# Designing a minibinder against the chaperone IpgC

The target is the chaperone protein IpgC from Chlamydiota.

Target sequence: MLMTTINDDIEEKYSQAKRLFENGILKDAKDIFVELTLKKPFNWEFWFALATIYEQEKNYTQAIISYKMAIVLNPENDILYFHLAECFLSINDKKQAIENLKLAQKYTKDSFLKDKVQILIKQNLK

Starting binder: PSPAERKRILDEMAGKVLAPIADRNRKFAAALVEIARQGGPDQPERERQAFLRPADKLLGVLSPIIDDTLAKLNA

Computed backbone of the complex, before any changes:
């Protein structure tokens, strides 16, 4: 019964953290997402959420690690590779950015993302 | 890799990740005891930093494990 209670609490905290994030209350959202990654370290969505917080803080080192963890746990998700690539662009690592943009392009079925990725790849090949 | 090899690679990573997380949780618990002993009006912020700072260090510990796992998945 304790594990069932913990899972209910986790879902409630996730919803709360998402609402805080959407309302721009990033400090409180970060505290909850950090807790969630520690309690359920194999849930890719929690690592994705934490990564977006680090990215907004311009803490690209921690954002990259967190996006990579989400990718290990959900390896065919186009959005994850795209965000990881944006982090690499922000730290001027064009090689890693292009590699991850190509992976986002490989997995995406969203025409807007395909177009955006193609433009970014062209811009960074030159 | 095959689905079976992918599962084996991920199970290996899972085993490597849990110990650093447990170590972080022990450090946080110890920090809370010391913060409570010291007290003071800044205690809530010290508790928040004691929660966050070891989590930041944890990502550095996890990074090589994650990179190794990605390399194996892409091999």
């Amino acid at each position: 019964m304790l594990m069932t209670t913990i899972n209910d609490d986790i879902e409630e905290k996730y919803s709360q953290a998402k609402r805080l994030f959407e309302n721009g209350i990033l400090k409180d959202a970060k505290d909850i997402f950090v807790e969630l990654t520690l309690k359920k370290p194999f849930n890719w969505e929690f690592w994705f959420a934490l990564a977006t917080i680090y990215e907004q803080e311009k803490n690209y080192t921690q954002a990259i690690i967190s996006y990579k963890m989400a990718i290990v746990l959900n390896p065919e998700n186009d959005i994850l590779y795209f965000h990881l690539a944006e982090c690499f662009l922000s730290i001027n690592d064009k090689k890693q950015a292009i590699e991850n943009l190509k992976l986002a392009q490989k997995y995406t079925k969203d025409s807007f993302l395909k177009d955006k990725v193609q433009i970014l790849i062209k811009q960074n090949l030159k | 890799p095959s689905p079976a090899e992918r599962k084996r690679i991920l199970d290996e990573m899972a085993g490597k990740v849990l110990a650093p997380i447990a170590d972080r949780n022990r450090k946080f618990a110890a920090a809370l005891v010391e913060i409570a002993r010291q007290g003071g009006p800044d205690q809530p912020e010290r508790e928040r930093q004691a929660f966050l700072r070891p989590a930041d260090k944890l990502l550095g510990v996890l990074s090589p494990i994650i990179d190794d796992t990605l390399a194996k998945l892409n091999a």

Every structure and outcome here is a computed prediction, untested by experiment.

## Leucine 59 to methionine, glycine 60 to glutamate

What do Met59 and Glu60 do for the binder's second helix? They are predicted to be neutral, so the starting design remains the incumbent, the best so far.

Met59 keeps leucine's contacts with target Trp47, Gln62 and Ile65, trading Tyr54 for Ser66, while Glu60 finds no lasting partner. Binder Leu52 gains target Asp31, but binder Asp56 loses its hydrogen bonds to target Tyr54 and Gln62. Gains and losses may cancel.

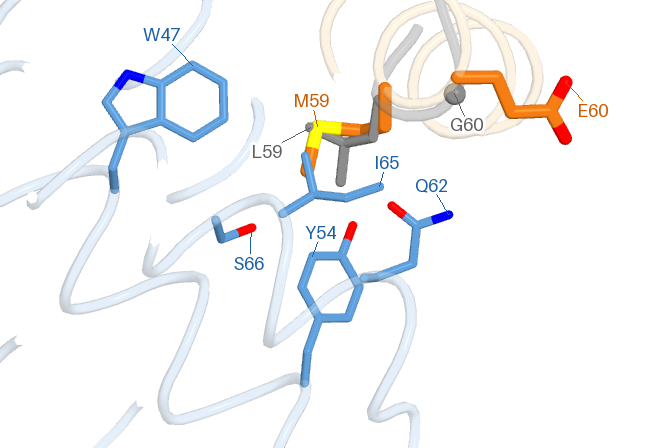
Leucine 59 to methionine and glycine 60 to glutamate, with old side chains gray, new ones orange, and target Trp47, Tyr54, Gln62, Ile65 and Ser66 blue. In every panel, a dashed line is a polar contact in that particular model; the text follows the consensus of the predictions, so the two can differ.

## Leucine 18 to arginine, glutamine 43 to glutamate

What if each helix gains a charge, Arg18 on the first and Glu43 on the second? Predicted stability hardly changes, and the incumbent stays.

Arg18 rests against target Phe42 as leucine does, its long carbon stem probably standing in for the hydrophobic side chain. Position 43 has no steady contact either way.

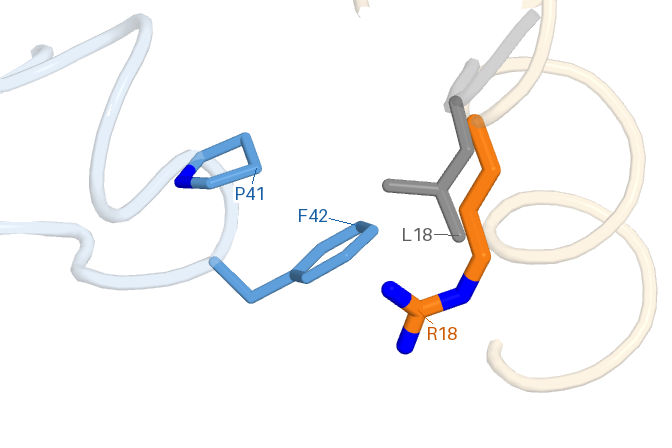
Leucine 18 to arginine, beside target Pro41 and Phe42.

## Alanine 14 to tyrosine, threonine 69 to tyrosine

How do tyrosines fare at positions 14 and 69? This step is predicted to destabilize the complex and is dropped.

Tyr14 keeps target Phe42 and adds Leu73, but binder Met13 loses Phe42, perhaps crowded out by the ring. Tyr69 gives up threonine's contact with target Val72. Either mutation could be responsible.

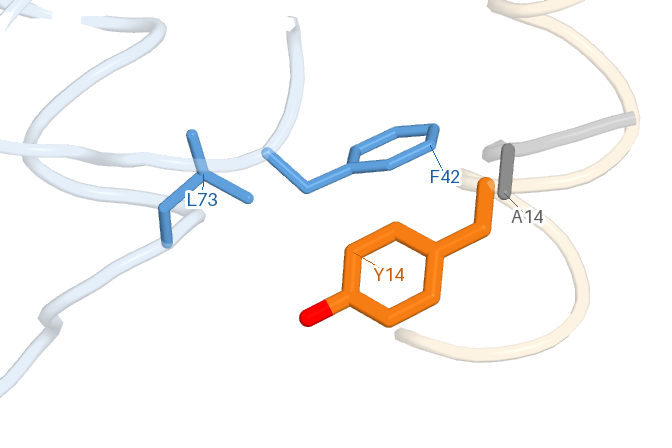
Alanine 14 to tyrosine, with target Phe42 and Leu73.

## Leucine 18 to methionine, isoleucine 66 to glutamine

What would you expect from Met18 with Gln66? The pair is predicted to be strongly deleterious, leaving the incumbent in place.

Met18 still meets target Phe42. Gln66 keeps target Lys68 and Met69 and even hydrogen-bonds to the backbone of Ile65, but binder Met13 loses Met69. Placing a polar amide in a largely hydrophobic patch may cost more than the bond repays.

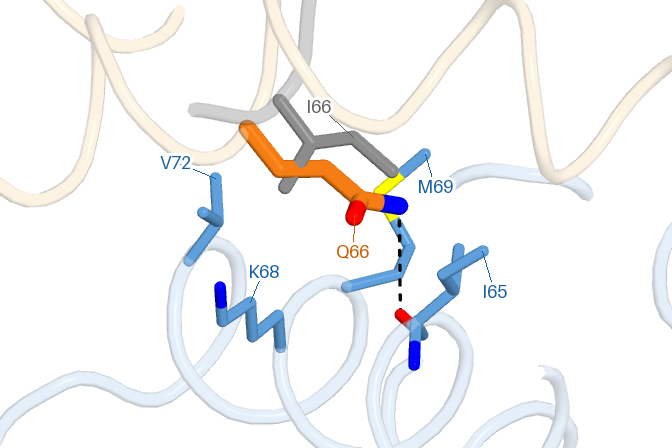
Isoleucine 66 to glutamine, among target Ile65, Lys68, Met69 and Val72.

## Aspartate 56 to phenylalanine

What happens when phenylalanine replaces Asp56, midway along the second helix? It is predicted to destabilize the complex greatly and is discarded.

Asp56 hydrogen-bonds to target Tyr54 and, through a backbone bond, Gln62. The variant cannot be placed reliably, so we can only infer that a bulky, nonpolar ring suits this polar spot poorly.

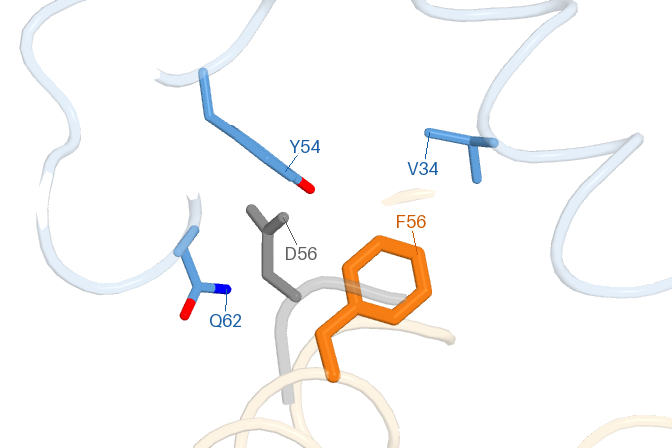
Aspartate 56 to phenylalanine, overlaid on the incumbent's pose near target Val34, Tyr54 and Gln62.

## Arginine 48 to aspartate, aspartate 67 to glutamate

And if Asp48 reverses one charge while Glu67 extends another? A large destabilization is predicted, and neither is kept.

In the incumbent, Arg48 forms a salt bridge with target Asp31, despite nearby Lys27, and binder Asp67 forms one with target Lys68. Asp48 might repel Asp31, but without a trustworthy pose that remains conjecture.

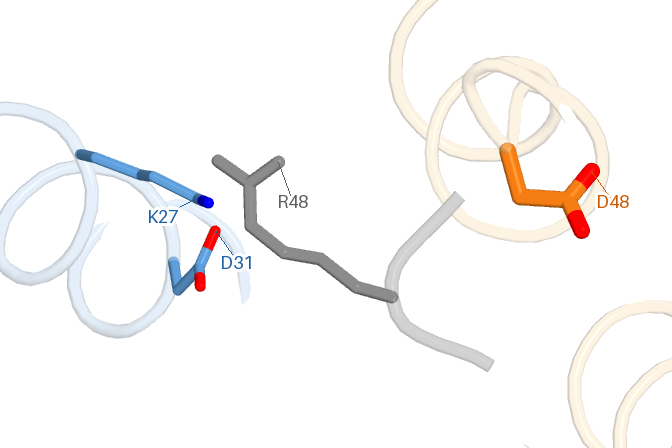
Arginine 48 to aspartate, overlaid on the incumbent's pose beside target Lys27 and Asp31.

## Alanine 55 to leucine

Does leucine at position 55 make a difference? The mutation is predicted to be neutral, so alanine stays.

Leucine settles against target Val34, which alanine only grazes. Meanwhile binder Asp56 loses its bond to target Tyr54 and rearranges its bonding to Gln62, possibly offsetting the added packing.

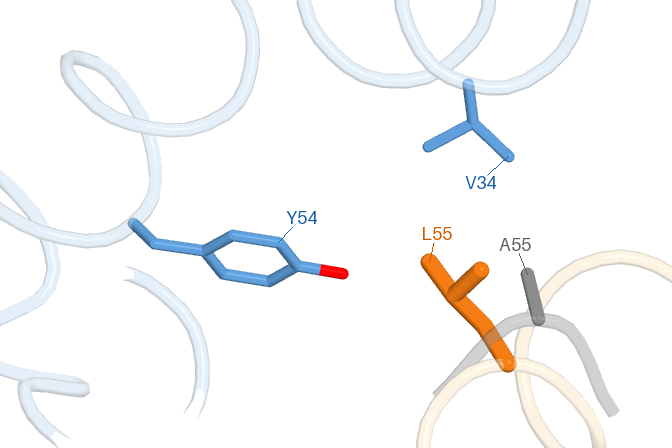
Alanine 55 to leucine, with target Val34 and Tyr54.

## Arginine 48 to valine, phenylalanine 51 to valine

What comes of valines at both 48 and 51? They are predicted to be deleterious and are set aside.

Arg48's salt bridge disappears, as does Phe51's packing against target Asp31, Val34 and Glu35. Neither valine holds a contact, which suggests they are too short to reach.

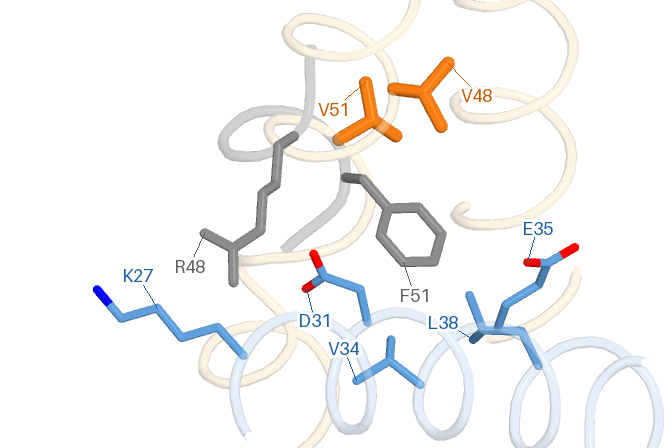
Arginine 48 to valine and phenylalanine 51 to valine, facing target Lys27, Asp31, Val34, Glu35 and Leu38.

## Methionine 13 to phenylalanine, arginine 24 to tyrosine

How does the first helix take the aromatics Phe13 and Tyr24? The predicted effect is neutral, and the incumbent stands.

Phe13 retains target Met69 and Val72 but loses Phe42, while Tyr24 leans on target Leu38 as arginine does. The rings appear mostly to reproduce existing packing.

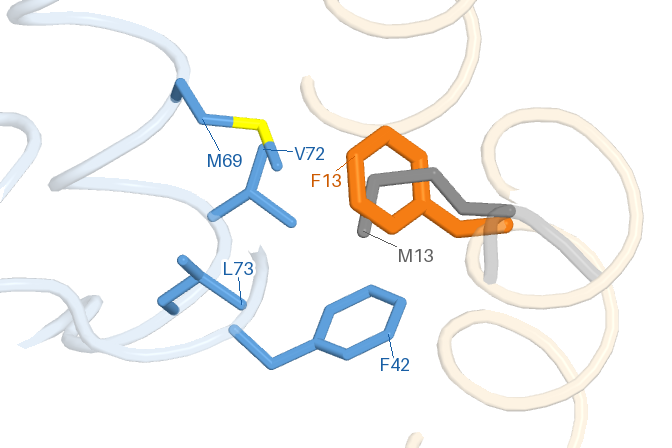
Methionine 13 to phenylalanine, near target Phe42, Met69, Val72 and Leu73.

## Valine 17 to serine, leucine 59 to methionine

What if Met59 returns alongside Ser17? This step is predicted to destabilize the complex severely and is rejected.

Serine loses valine's contact with target Phe42, and Met59 again lacks target Tyr54. The binder shifts, its Met13, Ile21 and Arg24 releasing target Phe42, Pro41 and Leu38, respectively. Since Met59 is tolerated alongside Glu60, losing the hydrophobic Val17 is the likelier cause.

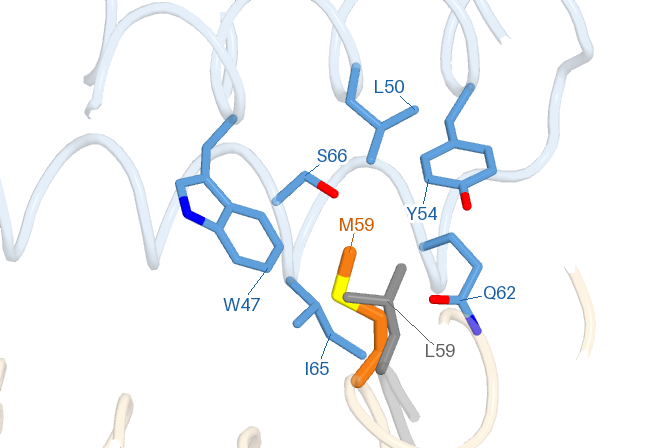
Leucine 59 to methionine, among target Trp47, Leu50, Tyr54, Gln62, Ile65 and Ser66.

## Arginine 6 to leucine, leucine 52 to tyrosine

Where do Leu6 and Tyr52 take the design? The prediction is strongly deleterious, so both are dropped.

Arg6 only brushes target Pro75, whereas Leu52 sits against target Val34. Tyrosine may be too bulky there, though the variant offers no dependable pose to inspect.

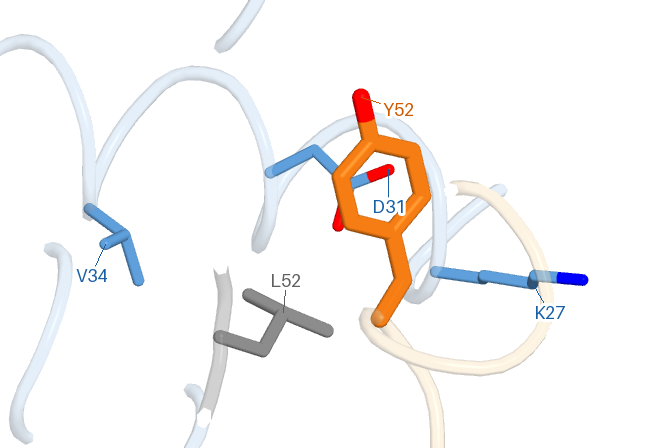
Leucine 52 to tyrosine, overlaid on the incumbent's pose near target Lys27, Asp31 and Val34.

## Leucine 52 to isoleucine

What about isoleucine alone at position 52? It is predicted to stabilize the complex, and this design becomes the incumbent.

Ile52 keeps target Val34 and adds Asp31, while binder Asp56 now packs against target Gln62. Isoleucine matches leucine in size but branches nearer the backbone, so the gain probably comes from shape.

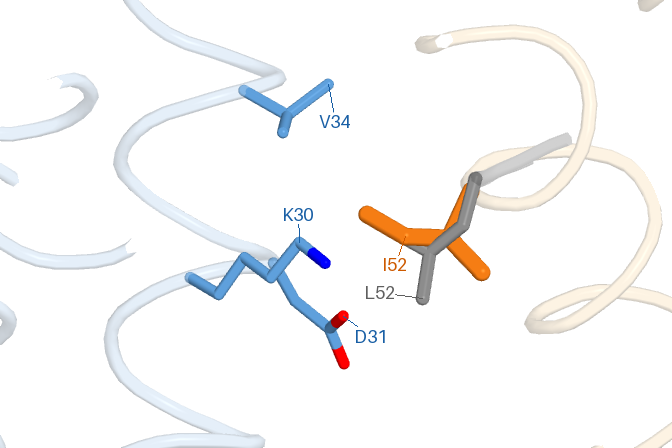
Leucine 52 to isoleucine, with target Lys30, Asp31 and Val34.

## Asparagine 25 to tyrosine, threonine 69 to aspartate

How does this incumbent respond to Tyr25 and Asp69? They are predicted to be highly deleterious and are not carried forward.

Asn25 scarcely reaches target Leu38, while Thr69 lies against target Val72. A charge beside that valine could be costly, but the variant's placement is too uncertain to say.

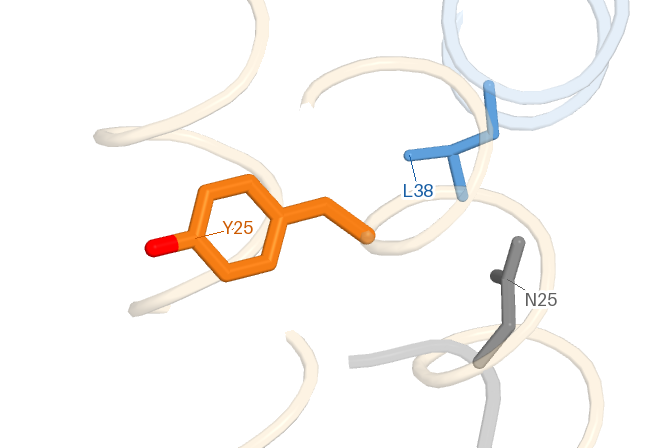
Asparagine 25 to tyrosine, overlaid on the incumbent's pose beside target Leu38.

## Leucine 58 to lysine, threonine 69 to asparagine

What follows from Lys58 with Asn69? The complex is predicted to be greatly destabilized, and the incumbent holds.

Leu58's faint contact with target Leu38 goes, along with Thr69's packing on target Val72. The binder moves, its Met13 and Ala14 losing target Met69 and Phe42 as other contacts form. Tyrosine, aspartate and asparagine at 69 all accompany setbacks, hinting that threonine's methyl group matters, although none is tested alone.

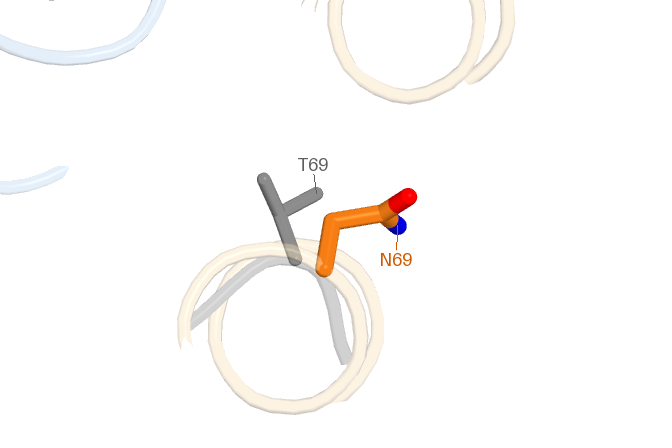
Threonine 69 to asparagine, with the old binder overlaid on the new pose and no target residue near enough to draw.

## Proline 54 to leucine, alanine 55 to histidine

What do the neighbors Leu54 and His55 bring? Together they are predicted to be beneficial, and they join Ile52 in the incumbent.

Where Ala55 only skims target Tyr54, His55 hydrogen-bonds to target Thr37 and Tyr54 and packs against Val34 and Leu38. Its ring offers polar bonds that leucine there cannot. Some nearby packing is lost, including binder Ile52 on target Val34. Position 54 has no steady contact before or after, but removing proline may firm up the helix, so the credit cannot be divided.

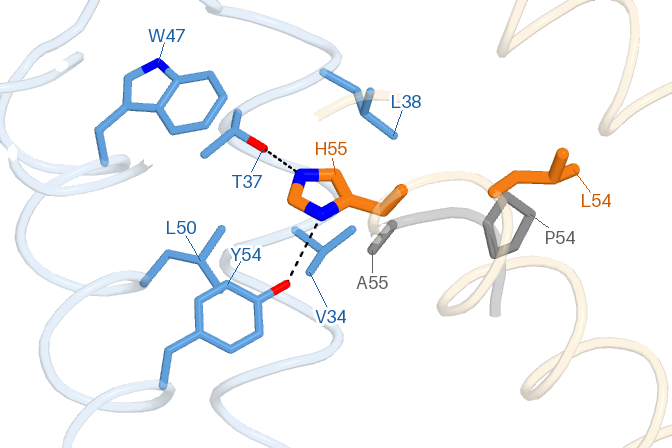
Proline 54 to leucine and alanine 55 to histidine, with target Val34, Thr37, Leu38, Trp47, Leu50 and Tyr54.

## Asparagine 74 to arginine

Does Arg74, near the binder's C-terminus, change anything? It is predicted to be neutral, so asparagine remains.

Asn74 has no steady partner, and arginine merely brushes target Tyr81, Asn100 and Leu103, probably too lightly to matter.

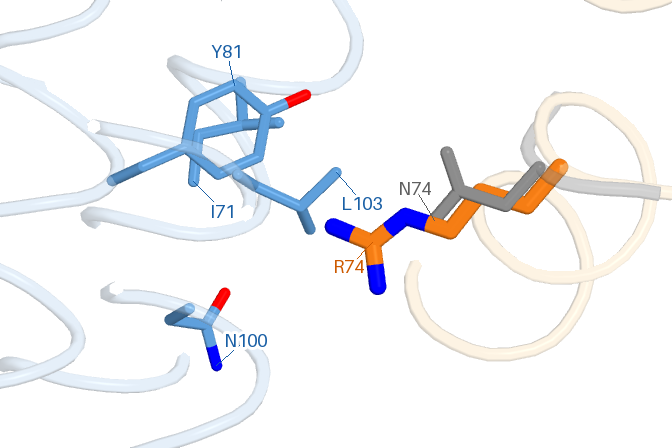
Asparagine 74 to arginine, near target Ile71, Tyr81, Asn100 and Leu103.

## What IpgC wants from a binder

The best design carries leucine 52 to isoleucine, proline 54 to leucine and alanine 55 to histidine. Its interface is modelled with confidence, and the complex is predicted to be far more stable than at the start.

Final binder: PSPAERKRILDEMAGKVLAPIADRNRKFAAALVEIARQGGPDQPERERQAFIRLHDKLLGVLSPIIDDTLAKLNA

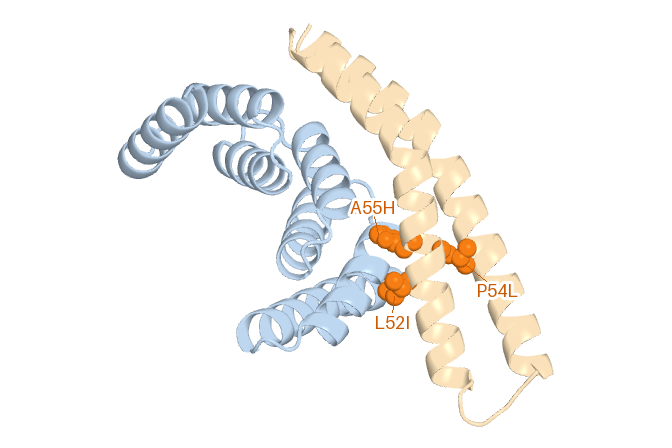
The final complex, with the target pale blue, the binder pale orange and the changed side chains as orange spheres.

The predictions favor nonpolar cover for target Phe42, Met69 and Val72. The binder supplies it through Leu10, Met13, Ala14, Val17 and Leu18 on the first helix, and Ile66, Thr69, Leu70 and Leu73 on the second. Positions 13 and 18 appear to tolerate other large side chains.

In the middle of the second helix, they favor Phe51 and Ile52 for packing, leucine at 54 together with histidine at 55, and a hydrogen-bonding Asp56 facing target Tyr54 and Gln62. A hydrophobic residue at 59 meets target Trp47 and Ile65. On either side, binder Arg48 and Asp67 pair with the opposite charges of target Asp31 and Lys68.

They disfavor phenylalanine at binder position 56. With less certainty, because the mutations come in pairs, they also argue against polar residues at 17 and 66, short side chains at 48 and 51, tyrosine at 52 and replacing Thr69.